# Antibody swaps against 30S ribosomal protein S24e

The target is the archaeal 30S ribosomal protein S24e: MNIKILEEVESKLLGIKRLVLEVDHANSATPKREDIKNHIVKKYSVESNLVAVRNIFTNFGMNTSKVIVNIYNNEKDLKFLEPPKGKKVEAKKAA

The starting antibody Fv, numbered sequentially along each chain: VH: EVQLLESGPGLVKPSQTLSLTCTVSGGSISSGGSLWSWIRQHPGKGLEWIGYILYGRGAEYNPSLKSRVAMSVDTSKNQFSLTLSSVTAADTAVYYCARDDPQLFFSDIWGQGTLVTVSS VL: DIQMTQSPSSLSASVGDRVTIACRASQSFTFLLNWYQQKPGKAPKLLIYAEDQLESGVPSRFSGSGSGTDFTLTISSVRPEDFATYFCQQGLKLPFTFGQGTKVDIK

Co-folded model of the target and the binder:
Amino acid sequence: MNIKILEEVESKLLGIKRLVLEVDHANSATPKREDIKNHIVKKYSVESNLVAVRNIFTNFGMNTSKVIVNIYNNEKDLKFLEPPKGKKVEAKKAA
Amino acid sequence: EVQLLESGPGLVKPSQTLSLTCTVSGGSISSGGSLWSWIRQHPGKGLEWIGYILYGRGAEYNPSLKSRVAMSVDTSKNQFSLTLSSVTAADTAVYYCARDDPQLFFSDIWGQGTLVTVSS
Amino acid sequence: DIQMTQSPSSLSASVGDRVTIACRASQSFTFLLNWYQQKPGKAPKLLIYAEDQLESGVPSRFSGSGSGTDFTLTISSVRPEDFATYFCQQGLKLPFTFGQGTKVDIK
């Protein structure tokens, strides 16, 4: 599994560093979120509970996936912004 | 089902402040996981992003409007609002509120839009 | 700011035609490009997000593609209900920006 960082965009308001990745997984299925997360944790020397793998879009026949990862400043901000089901879950937050 | 509805005056005089409110139903502004935005469309022209607000964190604005714009949330009414000061005829537009995805920054739910005309 | 330039500004098509609409970013860009349809008197409606991901409920005749700074919305076989204006929008960097729109007229 080879990971290329296409963009790195910081948002002070959201408390994140957003990583836009291309993942080459030539001989395997869609990358698992945990494997991507572990790679980012190592590369950026951050705590794993501050890393959220948000989206994985797989290109069939190309053996590549497009991935969005957020690195949060703290766990409270992560839990507030990262709902359990991702982009289409309207503010589904446990109170 | 989340729905959005804009409200406010349709006519504003030059140099005054335009004020609009978006009422959210079927969901909660305070629950997190979404951004709440304003987007406007000038007559016969394209769309212009005004800004978004994240409850509990604040707002980010288009730099072209930042000196004149403010956004706020009223959780008791489940509303978010836009003010635009010192308006001119160039601020005449249909104003939309929208719900934005905080990861991919698309707007998946839009209000119906409200026309604001700035005229002397 | 990333400027988004659409072409053509308008086009006419017959039912069943293949329609393509181009959108170009002014600088290096990735797959965070969204497409909207707007019918007269209505709010924009999300069609495609993240370059090629079809929004729920959108007919499969719509598709998106892109490479580098160039992106395309395709309608494989135009229907009468596809009469609308189409906008691209970049979601990579603030301020978020839209293309100027492409009006599709159905003959």

All structures and binding effects described here are predicted by computer, and none has been measured.

## The heavy-chain loops

What happens when heavy serine 31 changes to aspartate in CDR-H1?

Prediction: Modelled binding is about the same, so the starting design remains the parent, the best design so far. Heavy Ser31 only grazes target Phe80, and aspartate finds no lasting partner for its charge. Nearby, heavy Gly33 loses its backbone hydrogen bond to target Phe80, while light Leu92 gains contact with target Val9.

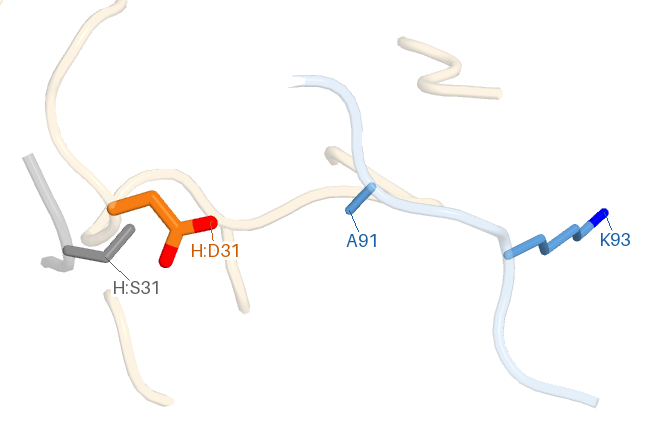
Heavy serine 31 to aspartate near target Ala91 and Lys93, with the old side chain in gray, the new one in orange and target residues in blue. In every panel, a dashed line is a polar contact in that particular model; a bond that most other predictions lack is treated as absent in the text.

How does heavy leucine 104 to phenylalanine fare in CDR-H3?

Prediction: This variant is inferior by the score and is dropped. Both side chains lie against target Asn55, Phe57 and Ile68, so the ring reaches nothing new. Its bulk may disturb the light chain, where Leu32 leaves target Ile68 and Lys93 loses its salt bridge to target Glu7.

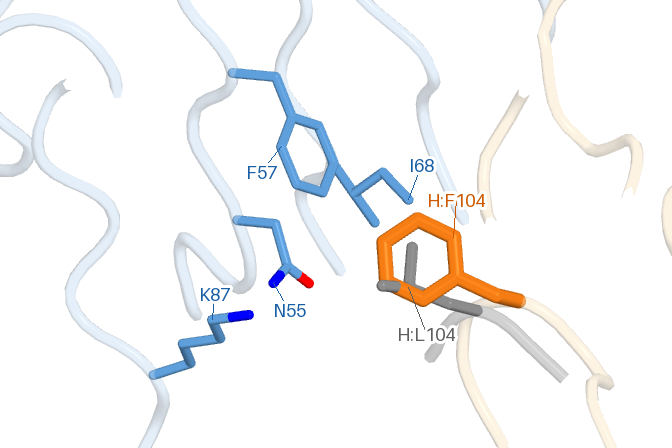
Heavy leucine 104 to phenylalanine, with target Asn55, Phe57 and Ile68.

What does heavy glycine 58 to isoleucine do in CDR-H2?

Prediction: The modelled interaction gets weaker, and glycine stays. Isoleucine turns a faint contact with target Leu13 into hydrophobic packing. Hydrogen bonds rearrange elsewhere, with heavy Gln103 trading target Asn70 for Arg54 and Leu81, and the salt bridge from light Lys93 to target Glu7 breaks. The loop may depend on backbone angles that glycine adopts most easily.

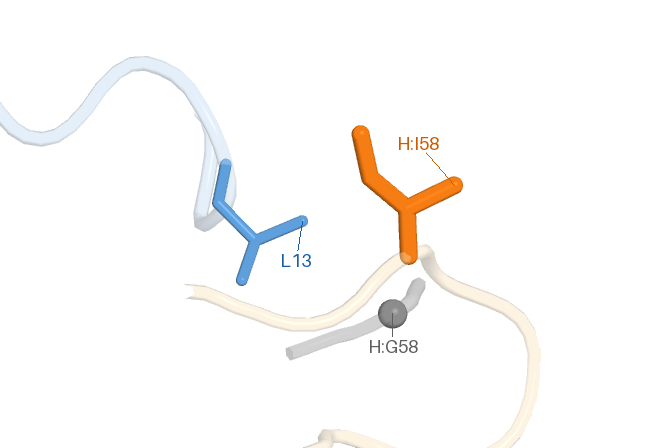
Heavy glycine 58 to isoleucine beside target Leu13.

What is the effect of heavy aspartate 101 to asparagine in CDR-H3?

Prediction: Predicted binding is essentially unchanged, and the parent is kept. The aspartate is only marginally in touch with target Lys88, and neutral asparagine has no consistent target contact. The charge seems to contribute little, and the loss of heavy Gln103's hydrogen bond to target Asn70 brings no clear penalty.

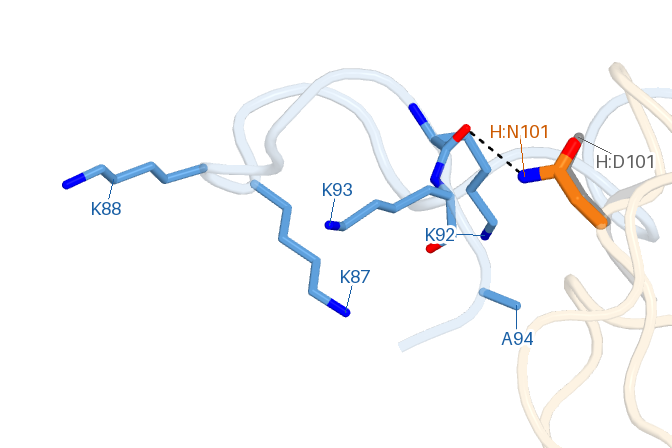
Heavy aspartate 101 to asparagine, with target Lys87, Lys88 and Lys92.

What about heavy glutamate 60 to aspartate in CDR-H2?

Prediction: The swap is expected to enhance affinity, and this variant becomes the parent. Aspartate keeps the negative charge and the contact with target Leu13 while being one carbon shorter. The backbone of light Gly91 also gains a hydrogen bond to target Arg18. The shorter acid may let the target settle more comfortably, though the local contacts reveal no clear cause.

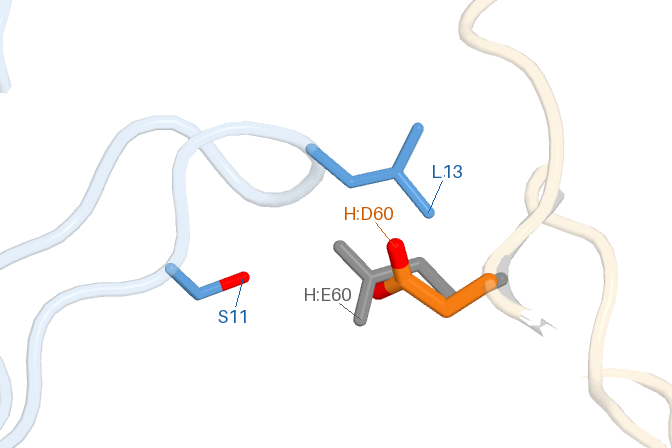
Heavy glutamate 60 to aspartate, with target Ser11 and Leu13.

## The target's strands and the Leu13 loop

How does the design respond to light leucine 32 to serine in CDR-L1?

Prediction: Predicted binding is reduced, so leucine is retained. Light Leu32 rests against target Ile68, whereas the small, polar serine merely brushes target Arg18. Heavy Leu104 also comes away from target Asn55 and Phe57, and light Thr30 from target Val20. This suggests that the leucine supports a hydrophobic cluster shared by both chains.

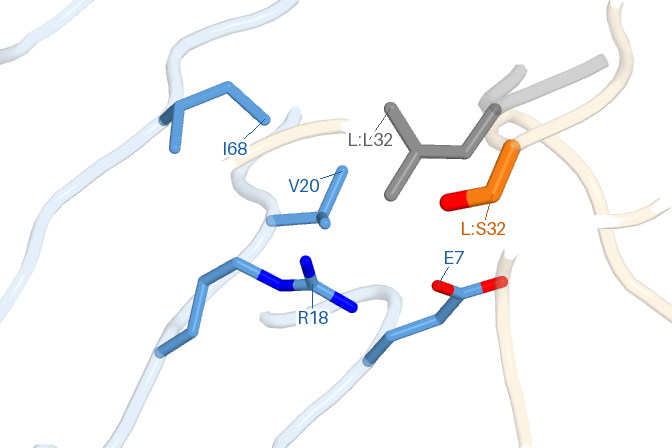
Light leucine 32 to serine, with target Arg18, Val20 and Ile68.

What follows from heavy glycine 58 to arginine in CDR-H2?

Prediction: The variant is less likely to bind, by the model, and is set aside. Where glycine hardly meets target Leu13, arginine hydrogen-bonds to the backbone of target Leu13 and Leu14 and forms a salt bridge with target Asp77. Its neighbors gain some contacts too, but heavy Tyr52 and Arg57 lose their hold on target Leu13. As with isoleucine, adding a side chain here may cost more in loop shape than its contacts repay.

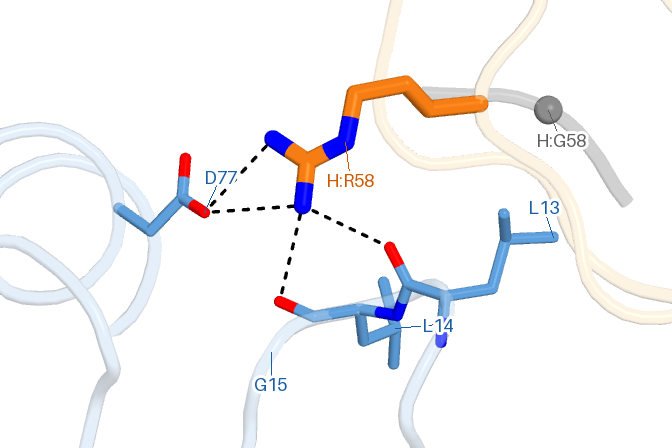
Heavy glycine 58 to arginine, with target Leu13, Leu14 and Asp77.

What comes of light serine 28 to glycine in CDR-L1?

Prediction: The variant is about level with the parent by the score and is not adopted. Either residue only skims target Glu7, so the hydroxyl appears dispensable. The backbone hydrogen bond from light Gly91 to target Arg18 disappears, which cautions against crediting that bond for the gain with heavy Asp60.

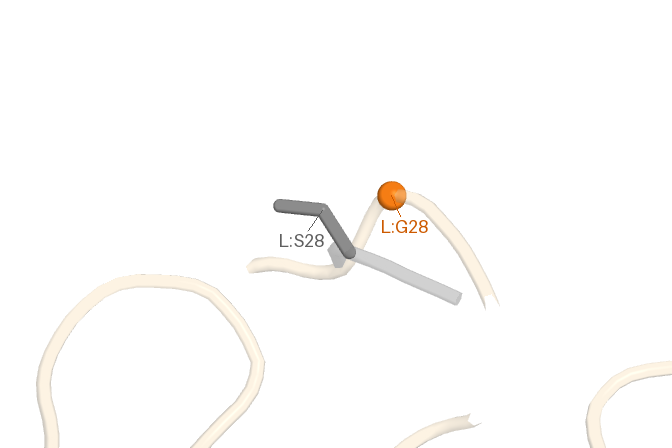
Light serine 28 to glycine, with no target residue near enough to be shown.

How does light glutamine 53 to lysine play out in CDR-L2?

Prediction: This swap is expected to reduce affinity and is not carried forward. Both residues lie against target Phe57, and the added positive charge finds no salt bridge. Heavy Arg57 gains target Phe80, but heavy Leu104 loses target Asn55 and light Thr30 loses target Val20. A neutral amide may better suit a face that already carries target Lys66.

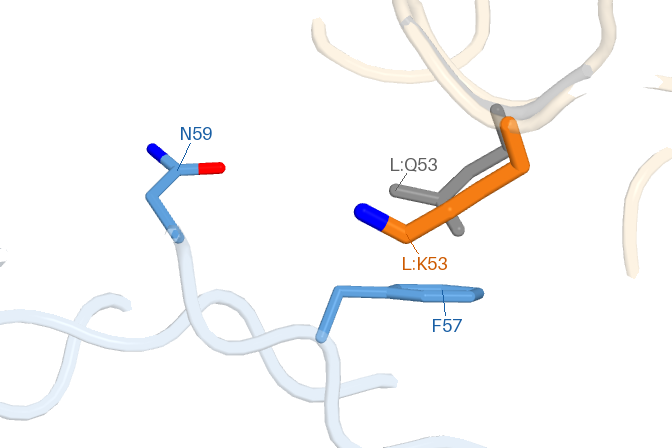
Light glutamine 53 to lysine, with target Phe57 and Asn59.

What happens with light leucine 32 to methionine in CDR-L1?

Prediction: The modelled interaction is weaker, and the parent stands. Methionine is hydrophobic too, yet it retains only a trace of leucine's contact with target Ile68. Light Thr30, Gly91 and Lys93 lose their links to target Val20, Arg18 and Glu7, respectively. The site seems to need leucine's branched shape as well as its nonpolar character.

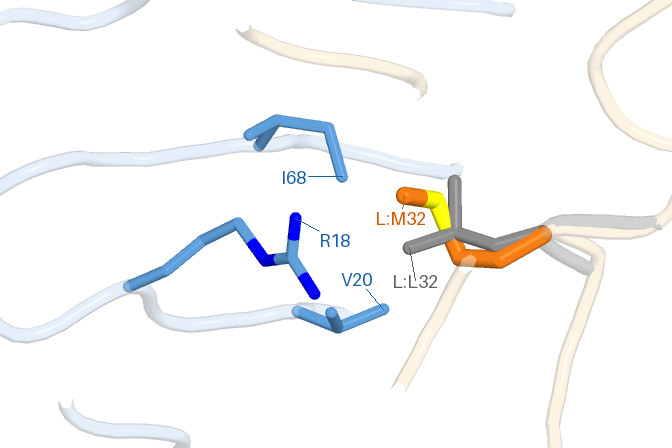
Light leucine 32 to methionine, with target Arg18, Val20 and Ile68.

And light leucine 32 to tyrosine?

Prediction: By the score this variant is inferior, so leucine stays. The ring lies against target Arg18 and Val20 instead of Ile68. Light Thr30 shifts from target Val20 to Glu7, light Ala50 leaves target Phe57, and heavy Leu104 leaves target Asn55. Serine, methionine and tyrosine all give up firm contact with target Ile68 and unsettle light Thr30, which points to a close steric fit.

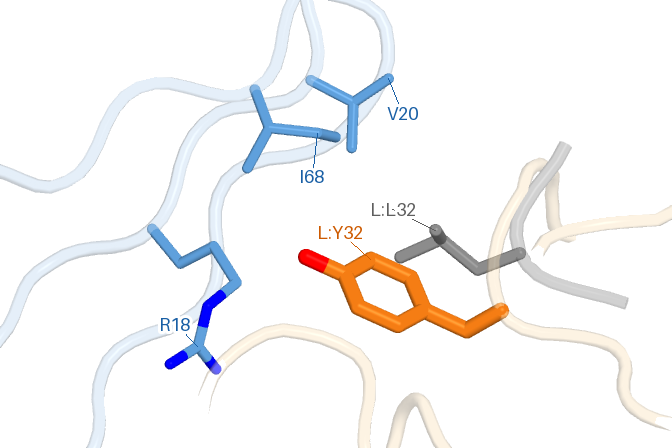
Light leucine 32 to tyrosine, with target Arg18, Val20 and Ile68.

## CDR-H3 and CDR-L3

What does heavy glutamine 103 to aspartate do in CDR-H3?

Prediction: Predicted binding is improved, making this variant, which also carries heavy Asp60, the new parent. Glutamine sits against target Arg54 and hydrogen-bonds to target Asn70 and, through its own backbone, to target Arg18. Aspartate preserves all of this and adds a salt bridge to target Arg54. Placing a negative charge beside that arginine is the likely source of the gain.

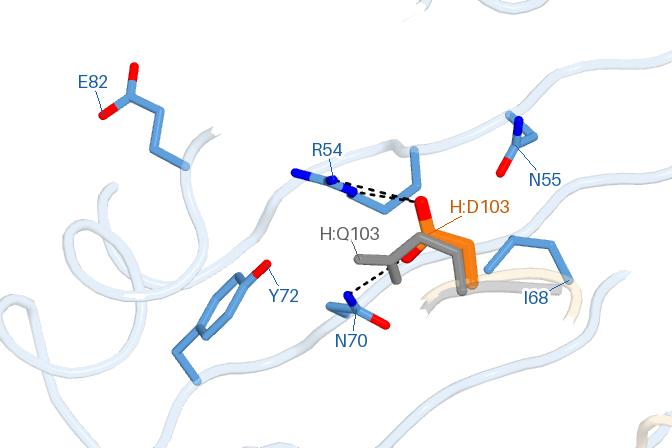
Heavy glutamine 103 to aspartate, with target Arg54, Asn55 and Asn70.

How does light leucine 92 to tyrosine fare in CDR-L3?

Prediction: The modelled interaction gets much weaker, and the swap is discarded. Leucine contacts target Glu7 while its backbone hydrogen-bonds to target Arg18. Tyrosine adds a hydrogen bond to target Glu7 and reaches target Val9, but forfeits the bond to Arg18. Heavy Arg57, heavy Leu104 and light Thr30 lose packing with target Leu13, Asn55 and Val20, respectively. Such scattered losses suggest that the larger ring shifts the whole antibody.

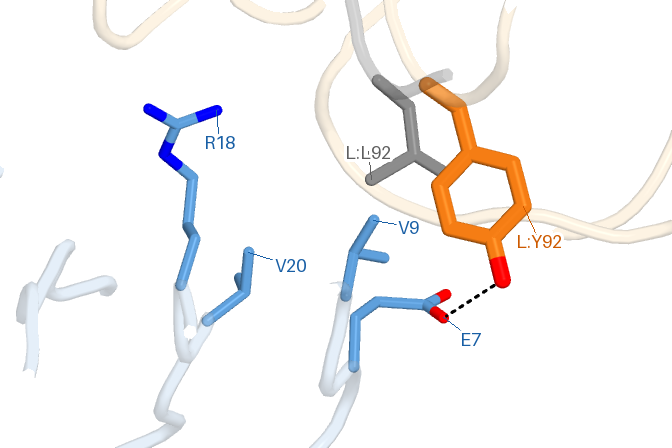
Light leucine 92 to tyrosine, with target Glu7, Val9 and Arg18.

## Around the target's Phe80 helix and Leu13 loop

What is the result of heavy arginine 57 to valine in CDR-H2?

Prediction: By the model, this variant is less likely to bind, so arginine remains. Both residues nestle against target Leu13 and Phe80. Only arginine also hydrogen-bonds to the backbone of target Leu13 and forms a salt bridge with target Asp77. Those polar links probably matter, and a new contact between light Thr30 and target Leu6 does not make up for them.

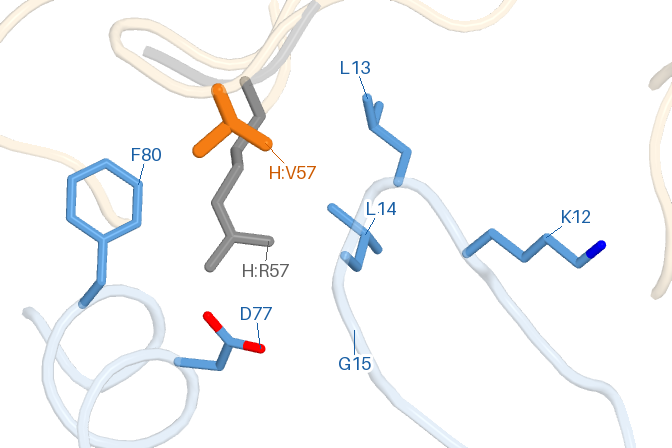
Heavy arginine 57 to valine, with target Leu13, Asp77 and Phe80.

What about heavy glycine 56 to proline in CDR-H2?

Prediction: Expected affinity stays much the same, as does the parent. Proline's ring settles against target Phe80, which glycine scarcely reaches. Light Thr30 and Leu92 also pick up target Leu6 and Val9. The loop appears to tolerate proline, but the extra contacts bring no clear benefit.

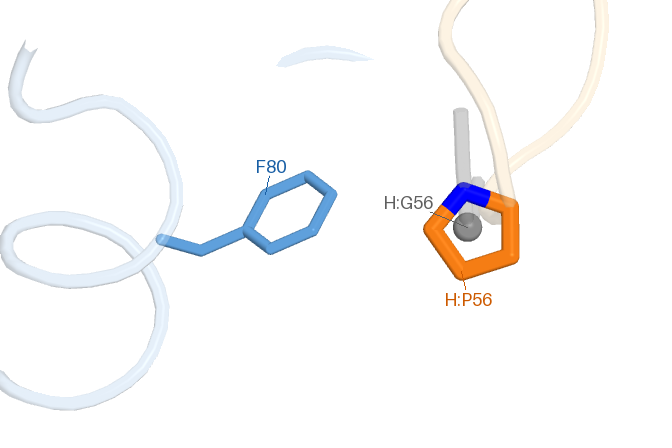
Heavy glycine 56 to proline beside target Phe80.

What follows from heavy glycine 32 to leucine in CDR-H1?

Prediction: This variant is superior by the score and takes over as the parent. Glycine makes only glancing contact with target Glu82, Pro83 and Pro84. Leucine fits against target Phe80, Leu81 and Pro83 at the end of the helix, and heavy Gly33 gains a backbone-to-backbone hydrogen bond with target Phe80. Covering this nonpolar patch seems to outweigh the contacts that heavy Leu54, Asp103 and Leu104 lose with target Leu81, Asn70 and Asn55, respectively.

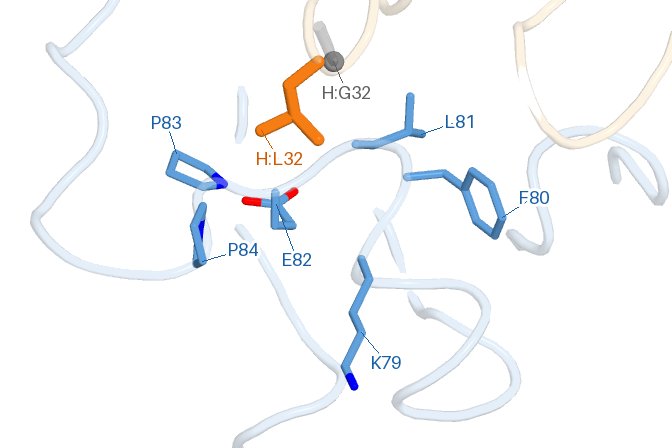
Heavy glycine 32 to leucine, with target Phe80, Leu81 and Pro83.

How does heavy alanine 59 to leucine turn out in CDR-H2?

Prediction: Predicted binding is sharply reduced, and alanine is kept. Neither side chain does more than graze target Leu13. Elsewhere, heavy Leu54 and Leu104 regain target Leu81 and Asn55, and light Thr30 meets target Leu6. These contacts do not account for the large drop.

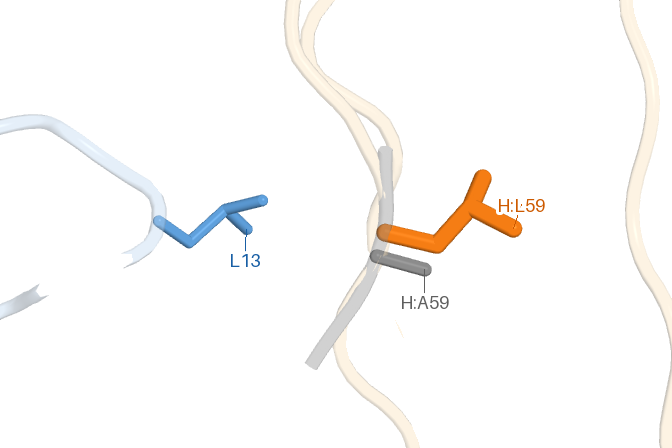
Heavy alanine 59 to leucine near target Leu13.

## The whole interface

The best design combines three heavy-chain swaps: glutamate 60 to aspartate, glutamine 103 to aspartate and glycine 32 to leucine. It is far superior to the starting design by the score, and its interface is predicted with confidence.

Its sequence is: VH: EVQLLESGPGLVKPSQTLSLTCTVSGGSISSLGSLWSWIRQHPGKGLEWIGYILYGRGADYNPSLKSRVAMSVDTSKNQFSLTLSSVTAADTAVYYCARDDPDLFFSDIWGQGTLVTVSS VL: DIQMTQSPSSLSASVGDRVTIACRASQSFTFLLNWYQQKPGKAPKLLIYAEDQLESGVPSRFSGSGSGTDFTLTISSVRPEDFATYFCQQGLKLPFTFGQGTKVDIK

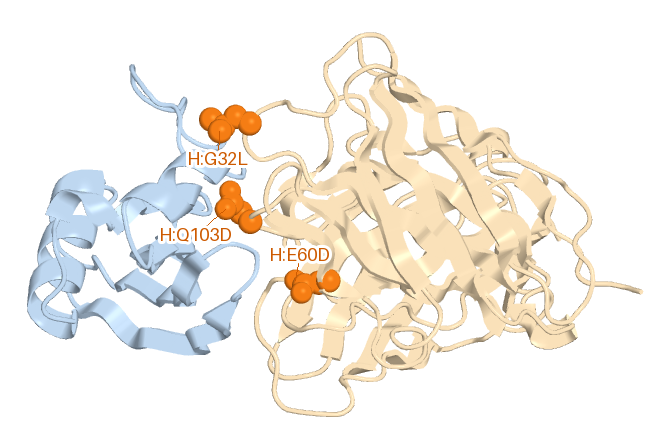
The whole final complex, with the target in pale blue, the antibody in pale orange and the side chains that differ from the start as orange spheres.

What does this target want from a binder?

On the target's strands, the predictions favor a closely fitted hydrophobic surface over Val20, Phe57 and Ile68, supplied by light Phe31, light Leu32 and heavy Leu104. Around it, they favor complementary charges: heavy Asp103 opposite target Arg54, light Glu51 opposite target Lys66, and light Lys93 opposite target Glu7. Light Leu92 also lies against target Glu7, while heavy Pro102 and Phe105 hold target Arg18.

At the target's helix, the model prefers a hydrophobic side chain such as heavy Leu32 against Phe80, Leu81 and Pro83. Heavy position 57 does better with arginine, which links target Asp77 to the Leu13 loop, and position 60 with the shorter acid.

The predictions argue against larger residues at heavy Gly58 and Ala59, aromatic replacements for light Leu32, light Leu92 or heavy Leu104, serine or methionine at light position 32, and lysine at light position 53. They favor new contacts that leave the surrounding fit largely intact.